Researcher: The target is a flavodoxin-like domain-containing protein from Thermotogota, and its site consists mostly of loops.

Target sequence: MKKALVVFYSMDDGTRAIAEKIASAIKADVLRLATISKAEKIYYQHAESPDRVDDLEVPNGETRYIWGVESVDMKEIPDLENFELDPAKYDLVIIGTPVWSLSYAPPLNSFFNKVSLEGKKVAFFCTHEGMIGNTFEAMEKKLGSSMVIDAIDFQNVSMNLEPSLKKAQDWAKSLITKI

The starting design is a helical minibinder of 77 residues: MTEEDKKELQELSEEALKFVKKVEKSPVSKEEAEEKLKRFKEGAKRFKAFRKDKEGRGSYNDLVFLYHKLKELLKKQ

Modelled complex:
């Protein structure tokens, strides 16, 4: 019997909703990545913040304005809450992320450092409100010789929930035909 | 803000991404860099009302991010 795992990080409900629909559609296990730090709470305190356009001349050239957050260090490797699931024991690993700074969210750095998926069939999804940039390329680069069998994006999930869930369900079922 | 403005913002953010990728591959002239920086900065100011619009804020945030990314890349050029 082939086993699938959905691994994802989600700050809000959008990526989580997609991940849960994928998992239910193909009876996959679910691993939600959770950071130990509350830094995520601080990142979003400024969601209703002042006009960020006026801060275009940021000192040091650091990226401090994405999604109204004060700072997102895309190279950060935050400590994750422990998980007992071993992704290497699954036939298919589906990895989901919101798009932050046109890439994947930093908790996935921690996941990629902790596990090896070489030789595994992998699929990606992401959620976003603009462009996906280099998100899938960056994820694939972290996986080495794993076999990426598909990738799909979901734009504006919060505003298009039911169509997005249908798209996720159909996509998940298509993945099973490829393993 | 109109659907035409939203489309212009989307197209500008796509242009910014293409230019950032170009600069990541090889240096560009100072003249071209300054022209693009000015264009993207003026666009970010022009379209800042989209910051609060669920349909446009993604493109707006992408443009602002790419403008600053471009500035960082050019300092290293």
């Amino acid at each position: 019997m082939k086993k699938a795992l959905v691994v994802f990080y989600s700050m809000d409900d959008g990526t989580r909703a997609i991940a849960e629909k994928i998992a239910s559609a193909i009876k996959a296990d679910v691993l939600r990545l959770a950071t130990i730090s509350k830094a995520e709470k601080i990142y979003y305190q400024h969601a209703e913040s002042p006009d960020r356009v006026d801060d275009l001349e940021v000192p040091n050239g650091e990226t401090r304005y994405i999604w109204g957050v004060e700072s997102v260090d895309m190279k950060e490797i935050p400590d994750l809450e422990n998980f007992e699931l071993d992704p290497a024991k699954y036939d298919l690993v589906i990895i989901g992320t919101p798009v932050w700074s046109l890439s994947y969210a930093p908790p996935l750095n921690s996941f990629f450092n902790k596990v090896s998926l070489e030789g595994k069939k992998v699929a990606f999804f992401c959620t976003h409100e603009g462009m996906i940039g280099n998100t899938f390329e960056a994820m694939e680069k972290k996986l080495g010789s794993s076999m990426v069998i598909d990738a799909i994006d979901f734009q504006n999930v919060s505003m298009n929930l039911e169509p997005s869930l249908k798209k996720a369900q159909d996509w998940a079922k298509s993945l099973i035909t490829k393993i | 803000m109109t659907e035409e403005d939203k489309k212009e913002l989307q197209e500008l953010s796509e242009e910014a991404l293409k230019f950032v990728k170009k600069v990541e591959k090889s240096p560009v002239s100072k003249e071209e860099a300054e022209e693009k920086l000015k264009r993207f900065k003026e666009g970010a100011k022009r379209f800042k009302a989209f910051r609060k619009d669920k349909e446009g804020r993604g493109s707006y945030n992408d443009l602002v991010f790419l403008y600053h990314k471009l500035k960082e890349l050019l300092k290293k050029q």

How do they meet?

Modeller: Binder helix 1 rests on target Met131, helix 2 meets the acidic loop around target Leu56, and helix 3 reaches both patches as well as target Leu102. All structures and outcomes here come from comparing computed models of the complex, not from measurement. Each round is judged against the parent sequence, the best design so far.

Researcher: Is binding diminished in the H68I variant?

Modeller: Yes, predicted binding is greatly diminished. Binder His68, on helix 3, lies against target Leu56, Val58 and Tyr65. With isoleucine, the binder has no reliable placement on the target. A branched side chain may fit poorly where a flat ring sits.

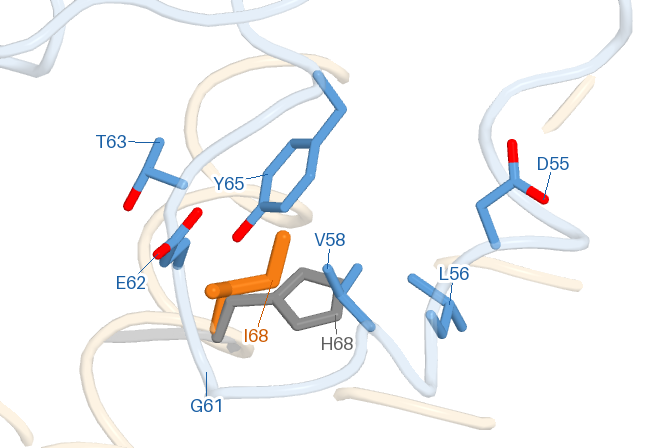
H68I laid onto the parent's pose near target Leu56, Val58 and Tyr65, with the old side chain gray, the new one orange and target residues blue. The close-ups each come from a single predicted structure, whose polar contacts are dashed; the description keeps to bonds found in a majority of the models.

Researcher: With G58Y and F65Q together, does it bind more tightly or more loosely?

Modeller: Far more loosely, by prediction, with no dependable complex. On binder helix 3, Gly58 grazes target Glu129 and Gly130, while binder Phe65 covers target Ile66, Ser101 and Leu102. Added bulk at 58 or lost hydrophobic contact at 65 could be responsible.

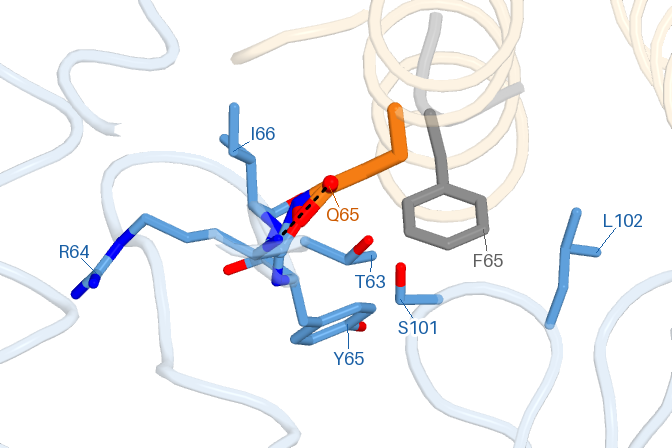
F65Q beside target Ile66, Ser101 and Leu102.

Researcher: Does S59R with E72D enhance affinity over the parent sequence?

Modeller: No, predicted affinity falls sharply, and the binder's position becomes uncertain. Its Ser59 only skims target Glu129 and Gly130, and its Glu72, further along helix 3, has no consistent partner. Such faint contacts do not explain the loss.

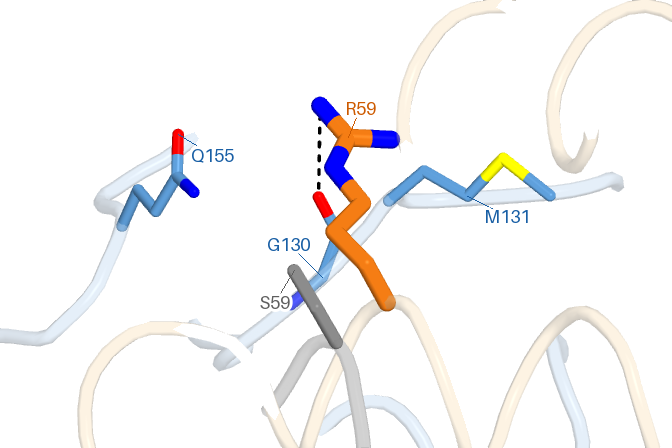
S59R near target Gly130, Met131 and Gln155.

Researcher: Could L66Q give a tighter hold?

Modeller: No, the modelled hold is much looser. Binder Leu66, on helix 3, leans on target Leu102, and with glutamine no convincing arrangement emerges. A polar amide is probably a poor partner for that hydrophobic side chain.

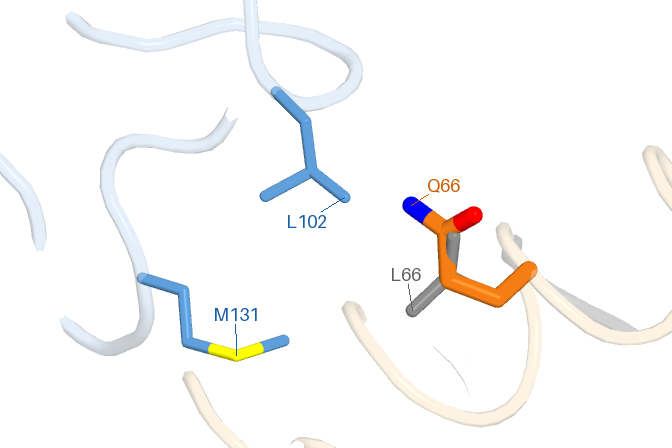
L66Q overlaid on the parent's pose beside target Leu102 and Met131.

Researcher: Would K71Y disrupt binding?

Modeller: Yes, severely, in the prediction. Binder Lys71, late in helix 3, forms a salt bridge with target Glu57. Tyrosine cannot supply the positive charge, which may be why the variant finds no clear seat.

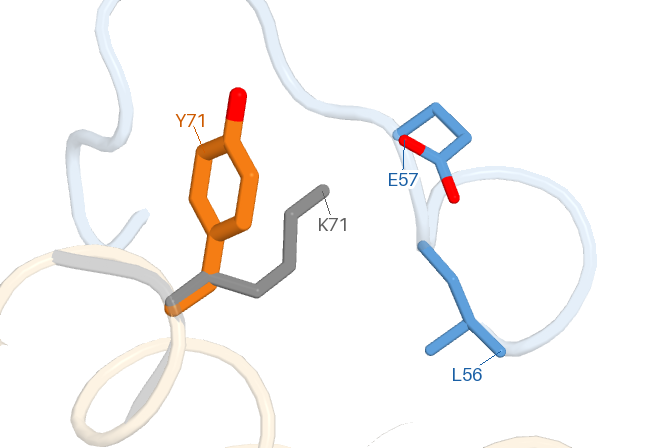
K71Y overlaid on the parent's pose near target Leu56 and Glu57.

Researcher: Is binding diminished by D62E?

Modeller: Yes, computed binding drops steeply, leaving no trustworthy placement. Binder Asp62, on helix 3, touches target Met131 and hydrogen bonds to its backbone. Glutamate keeps the charge but is a carbon longer, so reach appears to matter here.

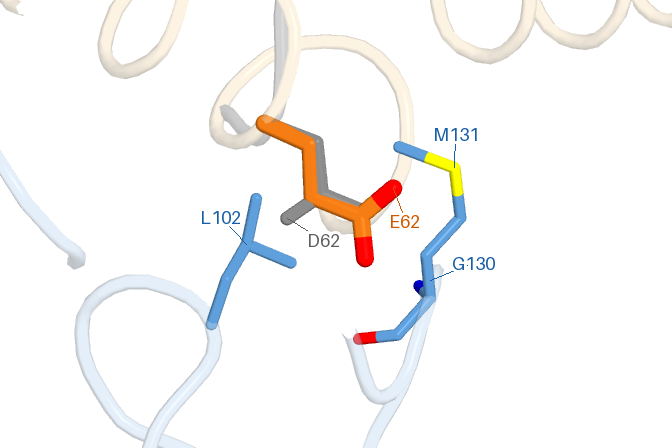
D62E overlaid on the parent's pose by target Leu102, Gly130 and Met131.

Researcher: Does E14L with D62Y make binding tighter or looser?

Modeller: Much looser, as predicted, and the complex is poorly defined. Binder Glu14, on helix 1, and binder Asp62 both contact target Met131. Losing the aspartate's backbone hydrogen bond is a plausible cause, though this round cannot separate the swaps.

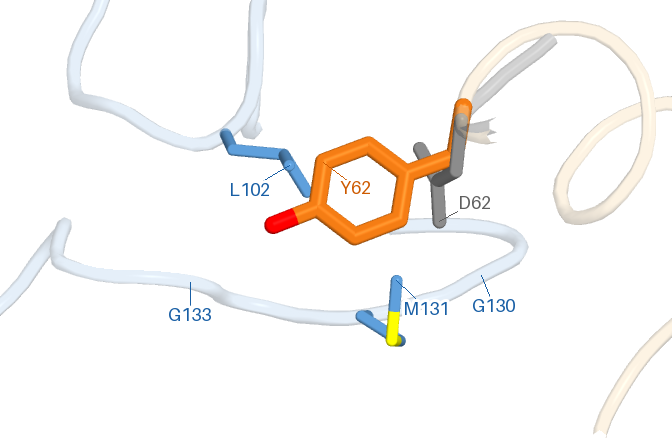
D62Y overlaid on the parent's pose among target Leu102, Met131 and Gly133.

Researcher: Does R51L show enhanced affinity?

Modeller: No, expected affinity is far lower. Binder Arg51, on helix 2, lies against target Asp51 and forms a salt bridge with it. Leucine offers this acidic loop neither charge nor side-chain hydrogen bonds, perhaps explaining why the variant cannot be placed reliably.

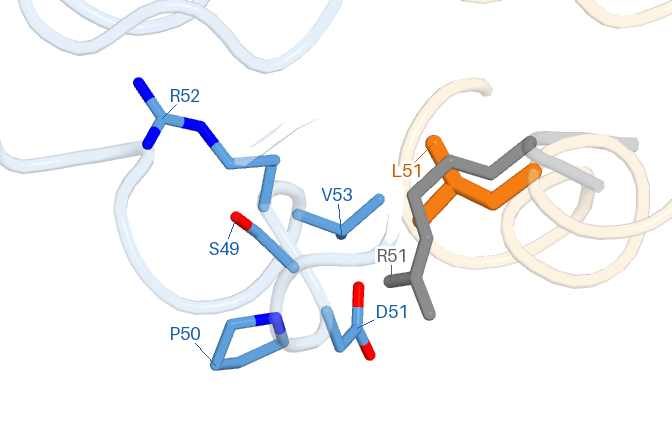
R51L overlaid on the parent's pose near target Pro50, Asp51 and Arg52.

Researcher: Could F65V tighten the hold?

Modeller: Yes, the predicted hold is tighter, and F65V enters the parent sequence. Binder Val65 keeps phenylalanine's contacts with target Ser101 and Leu102 but gives up target Ile66. A smaller side chain that is still hydrophobic may let helix 3 settle better. The contacts alone do not explain the gain, particularly as binder Arg51 now approaches the like charge of target Arg52.

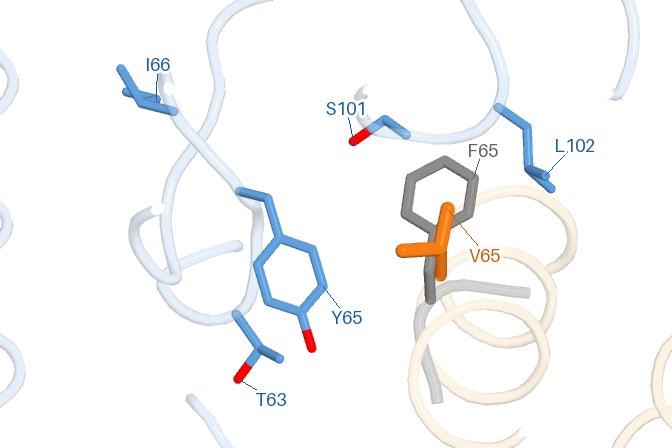
F65V beside target Ile66, Ser101 and Leu102.

Researcher: Would K48H disrupt binding?

Modeller: Yes, modelled binding is badly disrupted, with no settled arrangement. In the new parent sequence, binder Lys48 on helix 2 makes a salt bridge with target Asp54. Histidine is shorter and mostly neutral, so it probably cannot maintain that pairing.

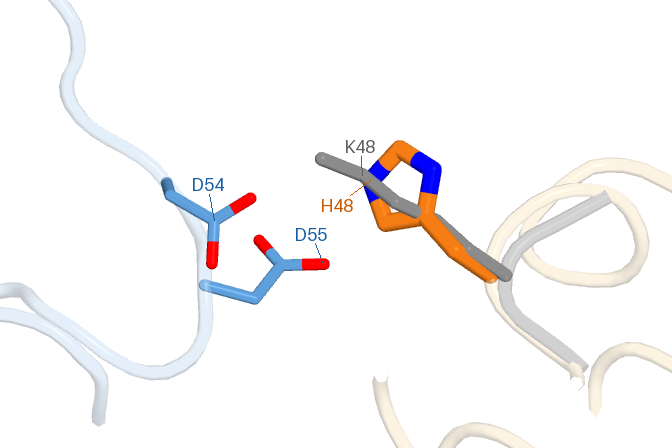
K48H overlaid on the parent's pose near target Asp54 and Asp55.

Researcher: Is binding diminished when S59H accompanies D62Y?

Modeller: Yes, the predicted loss is large, and the binder's location is unclear. Its Ser59 has only glancing contact with target Glu129 and Gly130, whereas its Asp62 bonds to the backbone of target Met131. Suspicion again falls on replacing the aspartate, although histidine may contribute.

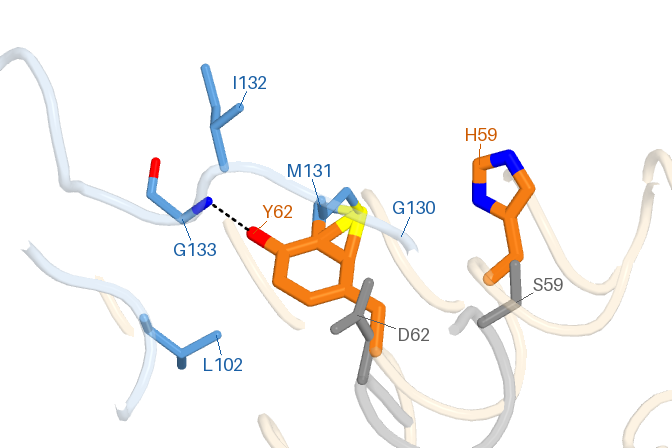
D62Y and S59H near target Leu102, Gly130 and Met131.

Researcher: With R51K and S59Y, does it bind more tightly or more loosely than the parent sequence?

Modeller: More tightly, by prediction, and both swaps are carried forward. Binder Lys51 retains the salt bridge to target Asp55 that arginine makes in the parent, sheds the close approach to target Arg52, and hydrogen bonds to the backbone of target Pro50. Where serine hardly reaches the target, binder Tyr59 lies over target Gly130 and Met131 and hydrogen bonds to the Gly130 backbone and target Gln155. Binder Ser13 also gains contact with Met131. Reduced repulsion and a better-covered loop could both help, but neither swap is isolated.

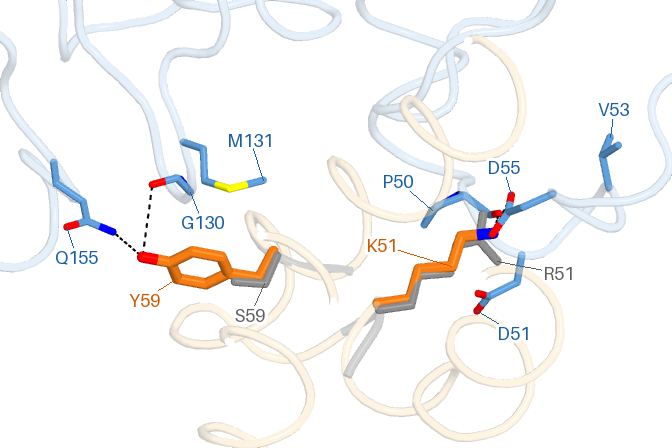
R51K and S59Y with target Pro50, Asp55, Gly130, Met131 and Gln155.

Researcher: Does K45E with K69F enhance affinity?

Modeller: No, computed affinity is much reduced, without a credible complex. Binder Lys45, on helix 2, rests on target Leu56, and binder Lys69, on helix 3, brushes target Ser101. Glutamate may be repelled by the acidic loop, or phenylalanine may crowd the interface.

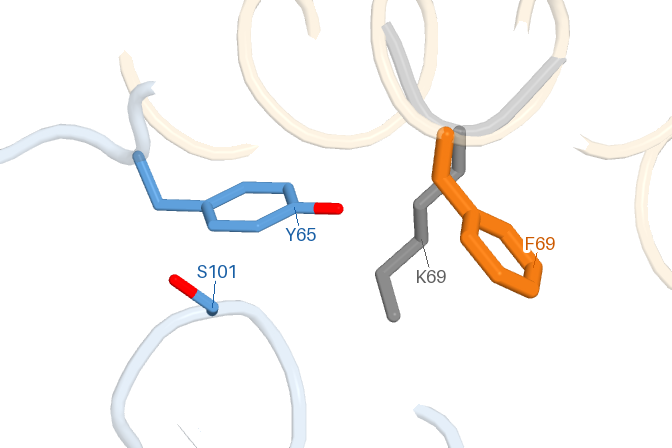
K69F overlaid on the parent's pose near target Tyr65 and Ser101.

Researcher: Could K21Q with H68F give a tighter hold?

Modeller: No, the predicted hold stays similar, so the parent sequence is kept. On helix 1, binder Gln21 replaces lysine's faint contacts with a hydrogen bond to target Asn134, and binder Glu24 bonds there too. Binder Phe68 still meets target Leu56 but lacks histidine's contact with target Val58 and its bond to the backbone of target Asp55. Binder Ala44 and Lys45 also leave Leu56, and binder Lys51 loses its salt bridge. Gains on one side may offset losses on the other.

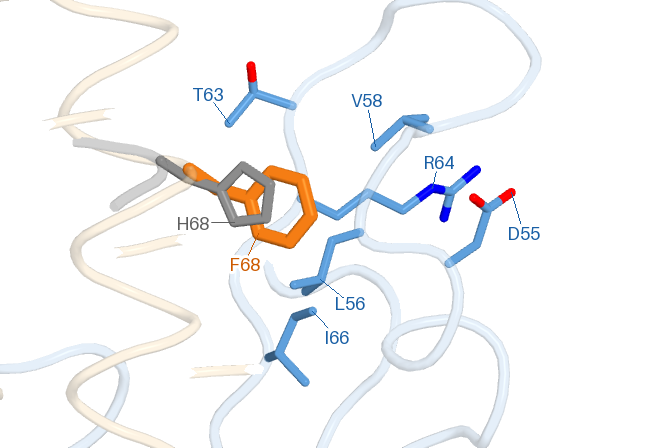
H68F beside target Asp55, Leu56 and Val58.

Researcher: Would E72W disrupt binding?

Modeller: Yes, heavily, according to the prediction, which yields no firm placement. Binder Glu72 only just reaches target Thr63, so its contacts explain little. Tryptophan may be too bulky for this edge of the site.

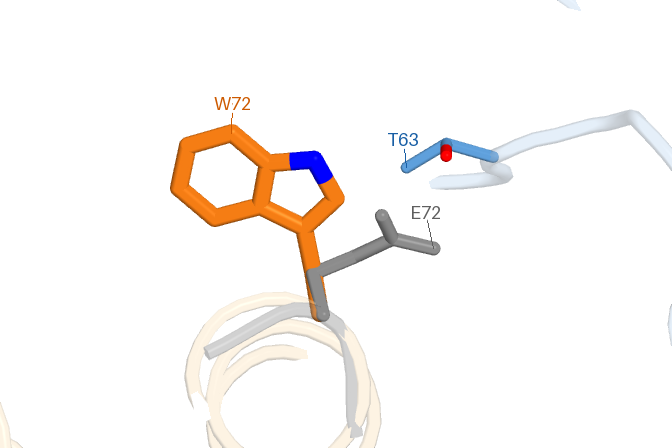
E72W overlaid on the parent's pose near target Thr63.

Researcher: Is binding diminished by Y59S with E72K?

Modeller: Yes, predicted binding is diminished. Back as serine, binder residue 59 loses tyrosine's hydrogen bonds and packing and merely skims target Glu129 and Gly130, while binder Ser13 leaves target Met131. Binder Lys72 has no lasting partner, where glutamate grazes target Thr63. New contacts from binder Lys51 to target Asp55 and binder Lys69 to the backbone of target Ser101 apparently do not compensate. This supports a role for tyrosine, though E72K could share the blame.

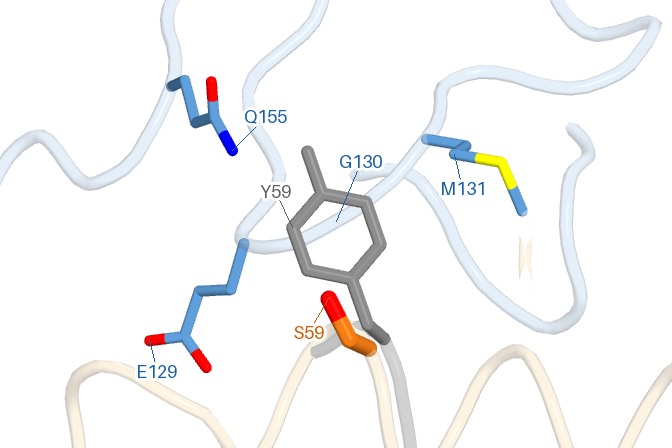
Y59S near target Glu129, Gly130, Met131 and Gln155.

Researcher: Does E24W show enhanced affinity?

Modeller: No, expected affinity falls a long way, and the binder has no assured position. Its Glu24, on helix 1, scarcely meets target Asn134. That contact cannot account for the result, though a large ring may be hard to accommodate there.

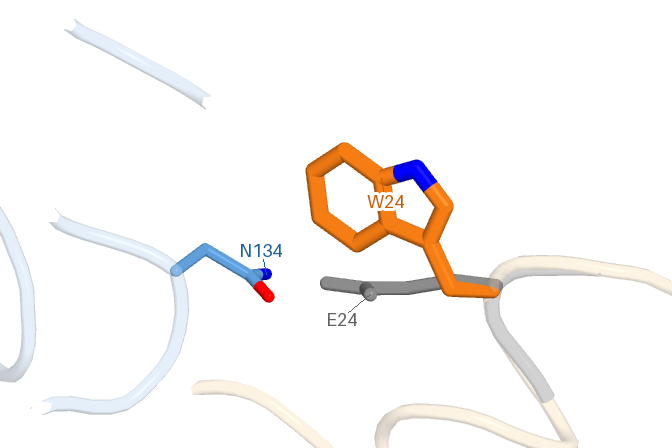
E24W overlaid on the parent's pose near target Asn134.

Researcher: Could S13T tighten the hold?

Modeller: No, the modelled hold is looser. Binder Thr13, on helix 1, touches target Met131 as serine does, but neighbouring binder Glu14 loses its contact with that methionine. The extra methyl group may disturb how the helix sits.

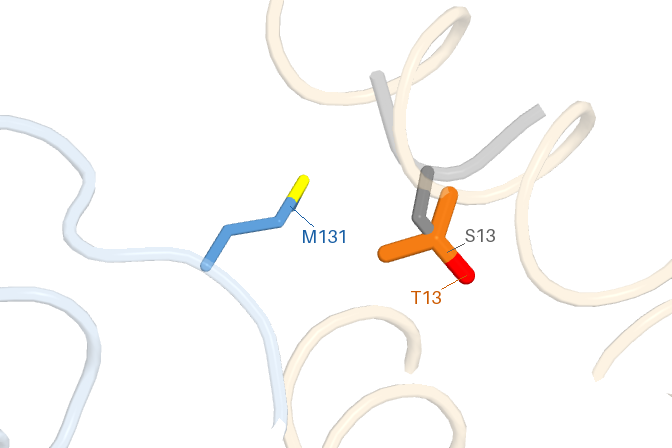
S13T beside target Met131.

Researcher: Which design is best overall?

Modeller: The one carrying F65V, R51K and S59Y. It is predicted to bind far better than the start, with a confidently modelled interface.

Final sequence: MTEEDKKELQELSEEALKFVKKVEKSPVSKEEAEEKLKRFKEGAKRFKAFKKDKEGRGYYNDLVVLYHKLKELLKKQ

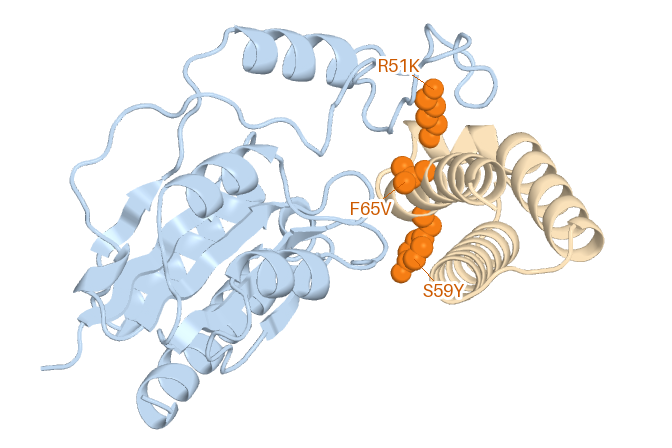
The whole final complex, with the target pale blue, the binder pale orange and the side chains from R51K, S59Y and F65V as orange spheres.

Researcher: What does this target want from a binder?

Modeller: The predictions favor a closely fitted helix 3. At target Gly130 and Met131, that means a short aspartate at binder position 62 and probably tyrosine at 59, both bonding to the target backbone. Binder Ser13, Glu14 and Leu17 also surround that methionine, with serine preferred over threonine at 13. Against target Ser101 and Leu102, they favor the hydrophobic binder Val65 and Leu66. At target Leu56, they favor binder His68, a ring that can also hydrogen bond, supported by binder Ala44, Lys45 and Tyr67.

Facing the target's acidic loop, they favor positive side chains at binder positions 48, 51 and 71, while binder Lys52 and Arg57 pair with target Asp51 and Glu129 in the final model. They argue against removing the charges facing that loop, lengthening binder residue 62, making 66 polar, placing isoleucine at 68, or putting tryptophan at the rim positions 24 and 72.